The target was the flagellar protein FliT from Paenibacillus: MDNPIVTLKCATDKIMKGLNELSYEELEQFIEDREKLINMLPDFFETHSITLEDKNDLEYILNYDIALQDRMNHLKAEAAIWLAQRSVAKSQRNAYDSKYSSDSVLMDKRE

The starting design was an 81-residue minibinder: PDEEAQELALQLIINDLRQIEAFFGDPDAGETLDVLELMDDPAEAIRIFGRFLYFRSNGYEGSPDFREFRRELRRIKRRLQ

Predicted starting complex, target first:
Amino acid sequence: MDNPIVTLKCATDKIMKGLNELSYEELEQFIEDREKLINMLPDFFETHSITLEDKNDLEYILNYDIALQDRMNHLKAEAAIWLAQRSVAKSQRNAYDSKYSSDSVLMDKRE
Amino acid sequence: PDEEAQELALQLIINDLRQIEAFFGDPDAGETLDVLELMDDPAEAIRIFGRFLYFRSNGYEGSPDFREFRRELRRIKRRLQ
Repeated sequence: MDNPIVTLKCATDKIMKGLNELSYEELEQFIEDREKLINMLPDFFETHSITLEDKNDLEYILNYDIALQDRMNHLKAEAAIWLAQRSVAKSQRNAYDSKYSSDSVLMDKRE
Repeated sequence: PDEEAQELALQLIINDLRQIEAFFGDPDAGETLDVLELMDDPAEAIRIFGRFLYFRSNGYEGSPDFREFRRELRRIKRRLQ
């Protein structure tokens, strides 16, 4: 079986090269992919001898977790701001439309 | 040795649970993290994490087995406090 620590290190290298350009959706996919690899570690530790290189690879991955966490927090904050701004604009548009279209077909439709 | 590798893996697991809770808003990740931070045994903590991920990956959050897992987490938390 392939070594999940090596796979995780390679995935970490790839994501870190473009970390500041990642979209919310791309980071979401990486977190899900990383989750699957981490899930393989319990069985891997019970069935394999862990080398010094494996430990170095784990430390390498851990060293980037701070930067990854910071990027995630930034994107989550941006998404929250974007959603709040969009909700305000929608409310203003609906209030305006209601004022000028009190008898509109749109008012008798959606429940 | 093996103990050092388990400690490194445990730290990675803790970071992953923080990421899952913060990014996806998953309260079960937060509850699991609370328990793992109290534990002294990295091997046991790693096994609990594997069970959490099994349920999460398969979407079993409403299953009776997952409810029993959550009760187990709460029992462990009470015992360690």

The site lay along the helices of FliT, where hydrophobic residues such as Ile31, Ile38, Phe45, Leu62 and Met72 were bordered by charged ones, including Glu28, Glu32, Arg34, Glu35, Lys55 and Glu59. The binder laid its first helix along this surface, while its third helix approached the FliT segment from Glu35 to Phe45. All structures and outcomes here were computed, and none was confirmed by experiment.

## Round 1: positions 12 and 19

The Leu12→Lys + Gln19→Glu variant was compared with the starting design, and its predicted binding was far worse. Binder Leu12 had rested against FliT Ile38, Ile61 and Leu62, and binder Gln19 against FliT Met72. The variant could not be placed reliably. Burying a charge among hydrophobic residues was a likely cost, although the edits were not separated.

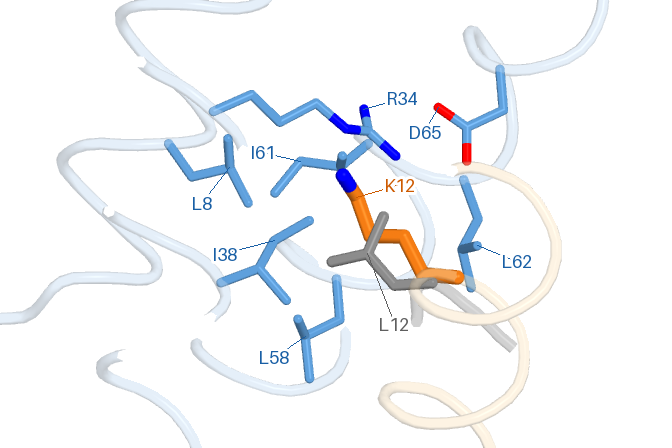
Leu12→Lys overlaid on the earlier pose near FliT Ile38, Ile61 and Leu62, with the old side chain gray, the new one orange and target residues blue. Throughout, dashed lines are the polar contacts of just the one model drawn; some don't hold up in repeat predictions, and the text doesn't count them.

## Round 2: positions 4 and 16

Next to the starting design, Glu4→Tyr + Asp16→Gln was predicted to bind better, and it became the current lead. Position 4 gave up a salt bridge to FliT Lys55 but replaced a like-charge approach to FliT Glu59 with a hydrogen bond. Position 16 exchanged its salt bridge with FliT Arg34 for hydrogen bonds to that residue and the backbone of FliT Ile31. Either change could have supplied the gain.

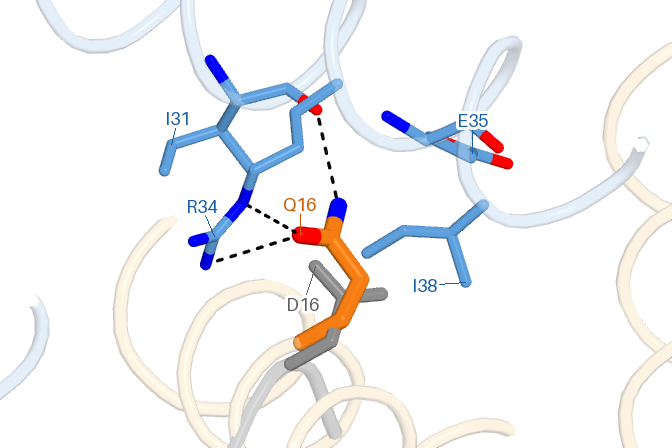
Asp16→Gln beside FliT Ile31, Arg34, Glu35 and Ile38.

## Round 3: positions 24 and 49

With Phe24→Ala + Phe49→Leu, the binder was expected to bind far less tightly. The first ring had covered FliT Glu28, Ile31 and Glu32, and the second, on the binder's third helix, had met FliT Ile38. Without them no dependable complex emerged, perhaps because two helices lost packing at once.

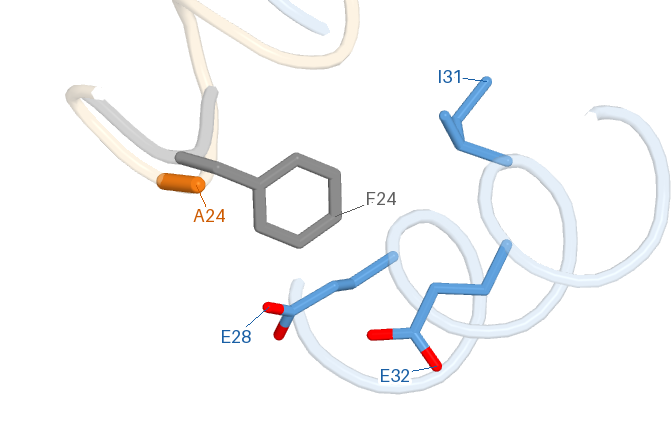
Phe24→Ala beside FliT Glu28, Ile31 and Glu32.

## Round 4: position 53

The Leu53→Ala variant was weighed against the current lead. Its computed binding was better, and the edit was kept. Alanine still reached FliT Glu35 and Asn39 from the third helix, suggesting that a methyl group fitted these polar neighbours more easily than a bulky hydrocarbon.

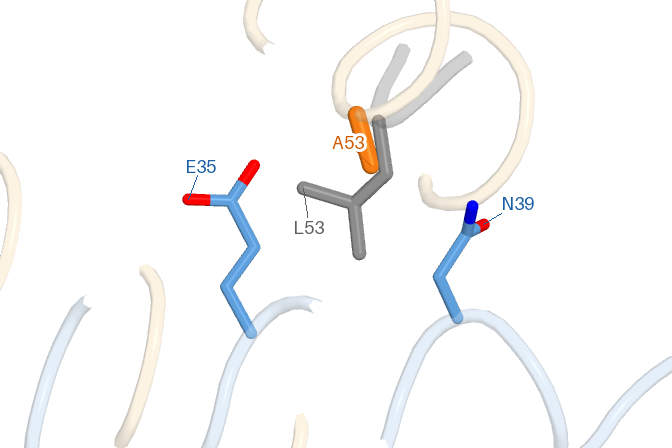
Leu53→Ala opposite FliT Glu35 and Asn39.

## Round 5: positions 11 and 16

Beside the current lead, Gln11→Trp + Gln16→Lys was predicted to bind far worse. Position 11 stayed against FliT Leu62. The lysine gained a salt bridge to FliT Glu35 but lacked the hydrogen bonds to FliT Ile31 and Arg34. Losing those bonds may have outweighed the new charge pair, though the tryptophan could also have contributed.

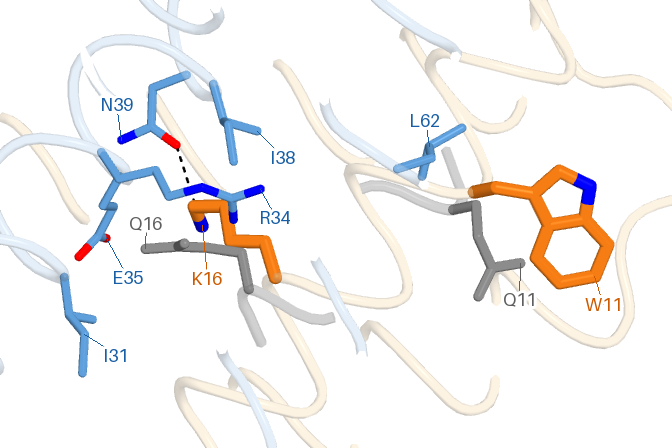
Gln11→Trp + Gln16→Lys with FliT Ile31, Arg34, Glu35 and Leu62.

## Round 6: position 49

With Phe49→Ile, much weaker binding was expected. The phenylalanine had leaned on FliT Ile38, whereas isoleucine found no lasting partner on the target. Hydrophobicity alone seemed insufficient without the ring's reach.

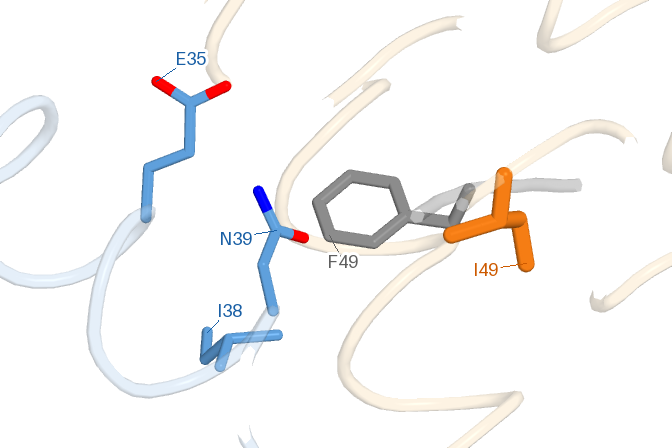
Phe49→Ile near FliT Glu35, Ile38 and Asn39.

## Round 7: position 56

The Arg56→Tyr variant was set against the current lead, and its predicted binding was about equivalent. Salt bridges to FliT Glu32 and Glu35 disappeared, and tyrosine made no consistent contact. Those bridges apparently added little, as is common where water competes for charged groups. Arginine stayed.

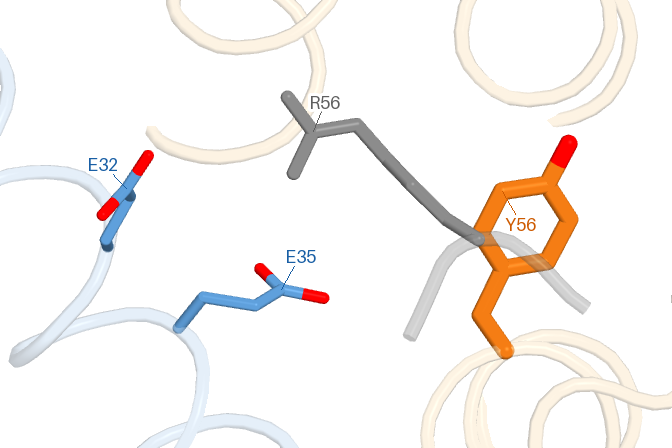
Arg56→Tyr near FliT Glu32 and Glu35.

## Round 8: position 49

Relative to the current lead, Phe49→Leu alone was modelled as binding far worse. Like isoleucine, leucine failed to hold FliT Ile38, and binder Gln16 also lost its hydrogen bond to FliT Arg34. This edit could therefore have explained much of the decline in round 3.

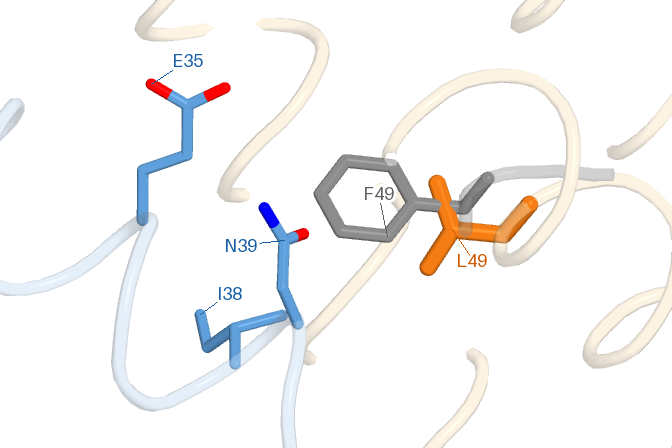
Phe49→Leu near FliT Glu35, Ile38 and Asn39.

## Round 9: positions 12 and 56

With Leu12→Phe + Arg56→Leu, the binder was expected to bind less tightly. Position 12 kept its partners and added FliT Leu8 and Arg34, while position 56 lost its salt bridges and only grazed FliT Glu35. Since those bridges had seemed dispensable, crowding by the larger ring was a plausible but unisolated cause.

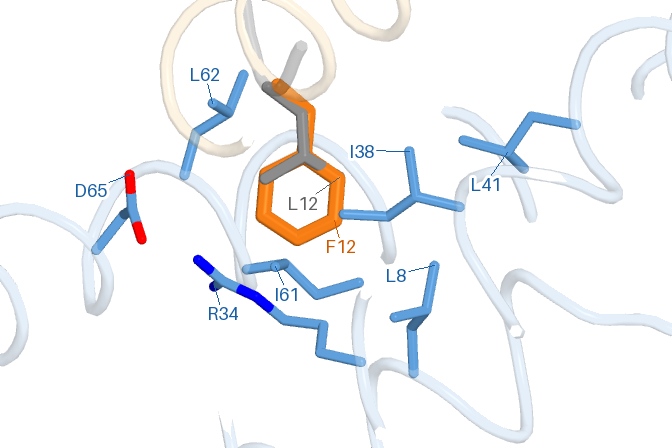
Leu12→Phe among FliT Leu8, Arg34, Ile38, Ile61 and Leu62.

## Round 10: positions 16 and 49

The Gln16→Met + Phe49→Leu variant was compared with the current lead, and its computed binding was far worse. Methionine preserved packing against FliT Glu35 and Ile38 without glutamine's hydrogen bonds, and leucine merely brushed FliT Asn39. Because Phe49→Leu had been so costly alone, the methionine's effect remained unclear.

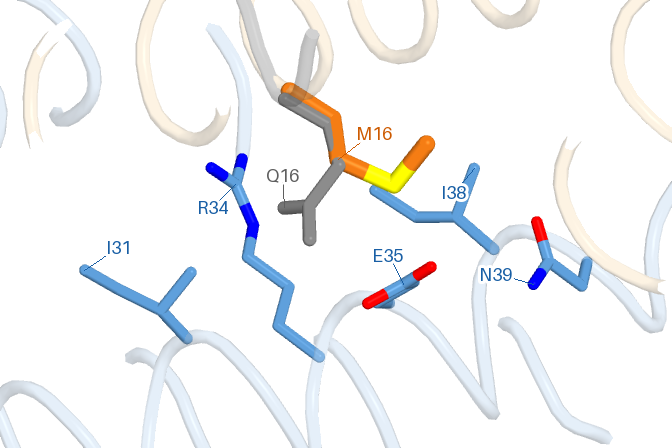
Gln16→Met beside FliT Ile31, Arg34, Glu35 and Ile38.

## Round 11: position 12

Next to the current lead, Leu12→Gln was predicted to bind far worse. As with the earlier lysine variant, no reliable binding arrangement was found. The patch formed by FliT Ile38, Ile61 and Leu62 probably could not repay a polar group for shedding its water.

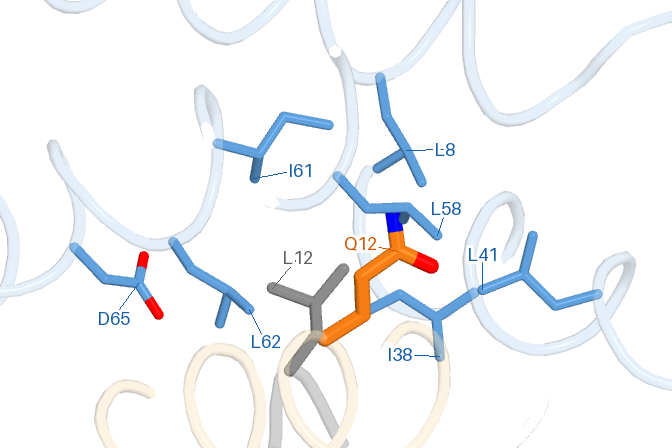
Leu12→Gln overlaid on the earlier pose among FliT Ile38, Ile61 and Leu62.

## Round 12: position 33

With Leu33→Ala, the binder was expected to bind more tightly, and the edit joined the current lead. Neither side chain at this second-helix position made a persistent contact with FliT. Several first-helix contacts came or went, but they did not explain the gain, which may have been indirect.

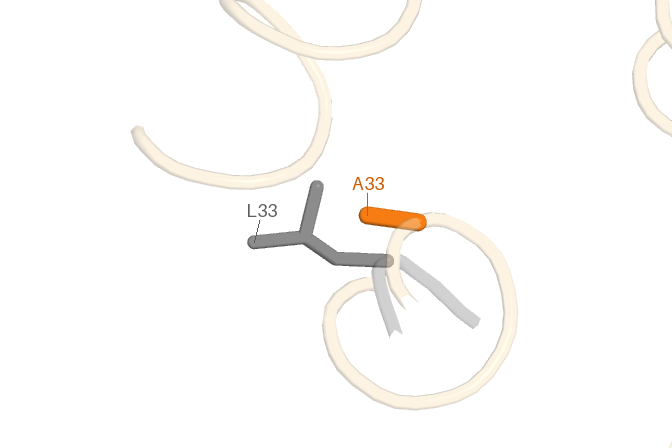
Leu33→Ala, with no FliT residue close enough to be drawn.

## Round 13: positions 20 and 49

The Ile20→Val + Phe49→Val variant was assessed against the current lead, and its predicted binding was far worse. Position 20, formerly against FliT Glu35, now only skimmed it and FliT Ile31. In the current lead, binder Phe49 spanned FliT Ile38, Asn39 and Pro42, of which valine retained only the proline. That loss echoed earlier rounds, although both edits may have mattered.

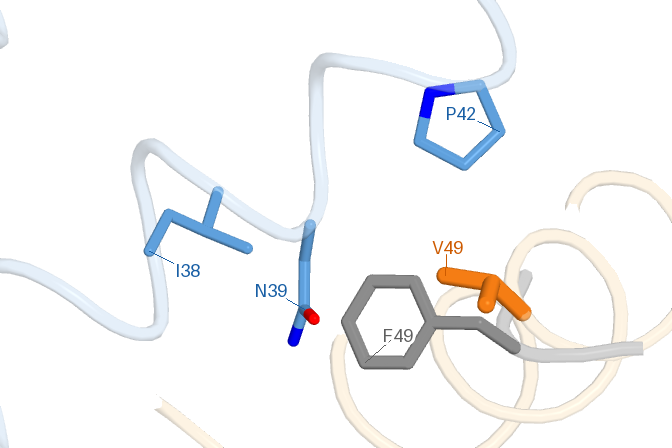
Phe49→Val opposite FliT Ile38, Asn39 and Pro42.

## Round 14: position 53

Compared with the current lead, the reversal Ala53→Leu was modelled as binding worse. Leucine added a contact with FliT Glu35, but binder Phe49 lost FliT Asn39 and Pro42. Extra bulk one helical turn away may have held the ring off that surface.

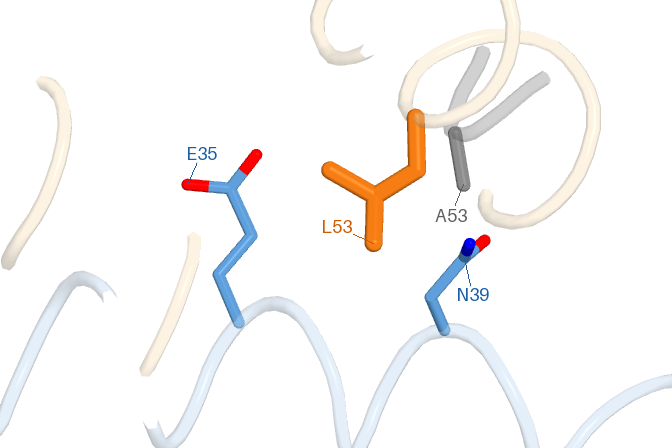
Ala53→Leu opposite FliT Glu35 and Asn39.

## Round 15: positions 23 and 53

With Phe23→Leu + Ala53→Leu, far weaker binding was expected. Binder Phe23 had touched FliT Tyr24, Leu27, Ile31, Met72 and Lys76. Its replacement lost the lysine but added FliT Glu28 and a backbone hydrogen bond to FliT Tyr24. Position 53 shifted from FliT Asn39 to Glu35. The decline exceeded that of Ala53→Leu alone, suggesting that the ring mattered in a way the contacts did not reveal.

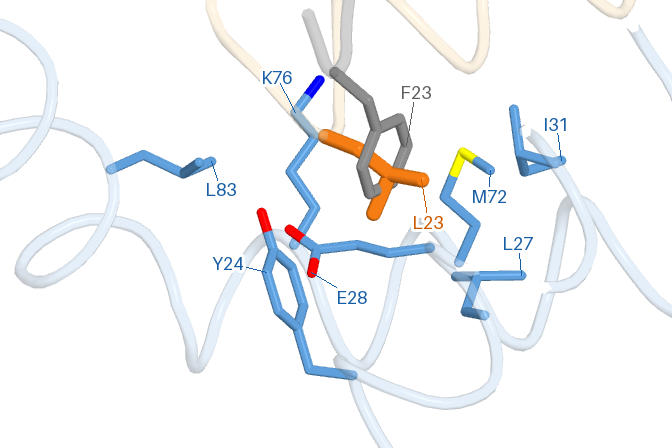
Phe23→Leu among FliT Tyr24, Leu27, Ile31, Met72 and Lys76.

## Round 16: position 24

The Phe24→Lys variant was weighed against the current lead, and its computed binding was about the same. The ring had lain across FliT Glu28, Ile31 and Glu32, whereas lysine formed salt bridges with both glutamates. Charge pairing apparently compensated for lost packing. The lead kept phenylalanine.

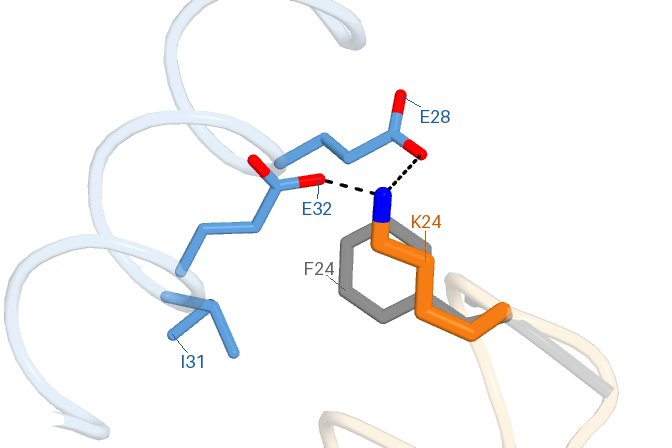
Phe24→Lys beside FliT Glu28, Ile31 and Glu32.

## Round 17: positions 8 and 23

Next to the current lead, Leu8→Trp + Phe23→Pro was predicted to bind worse. Tryptophan kept FliT Glu59 and Leu62 and traded FliT Leu58 for Lys55, while binder Tyr4 lost its hydrogen bond to FliT Glu59. Proline, which tends to disturb helices, held none of the ring's contacts. Either edit could have been responsible.

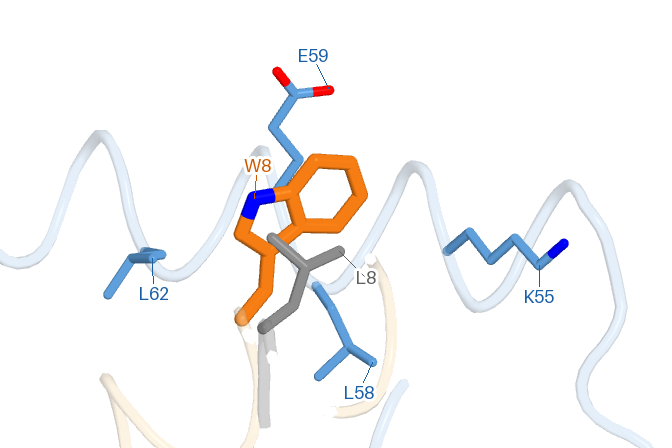
Leu8→Trp near FliT Lys55, Leu58, Glu59 and Leu62.

## The final design and the site's preferences

The best design carried Glu4→Tyr + Asp16→Gln + Leu33→Ala + Leu53→Ala. Its interface was modelled with confidence, and it was predicted to bind far better than the start.

Its sequence was: PDEYAQELALQLIINQLRQIEAFFGDPDAGETADVLELMDDPAEAIRIFGRFAYFRSNGYEGSPDFREFRRELRRIKRRLQ

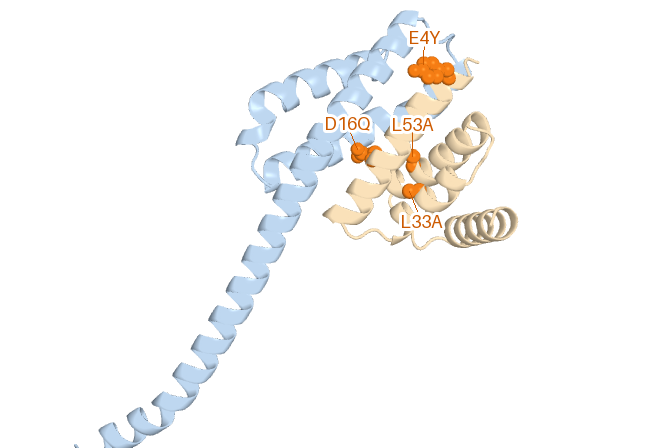
The final complex, with FliT pale blue, the binder pale orange and side chains that differ from the start as orange spheres.

The predictions favored a binder anchored by well-fitted hydrophobic side chains: leucine at position 12 against FliT Ile38, Ile61 and Leu62, and phenylalanine at 49 across FliT Ile38, Asn39 and Pro42. Paired edits also supported phenylalanine at 23, against FliT Ile31 and Met72, and neutral hydrogen-bonding residues at 4 and 16, with tyrosine meeting FliT Glu59 and glutamine bridging FliT Arg34 and the Ile31 backbone.

Alanine was preferred to leucine at binder position 53, beside the anchoring ring, and at 33, away from the interface. There was more freedom opposite the FliT glutamates, where position 24 accepted phenylalanine or lysine and position 56 arginine or tyrosine. The changes to avoid, by these predictions, were a polar residue at 12, a smaller aliphatic residue at 49, added bulk at 53 and probably loss of the ring at 23.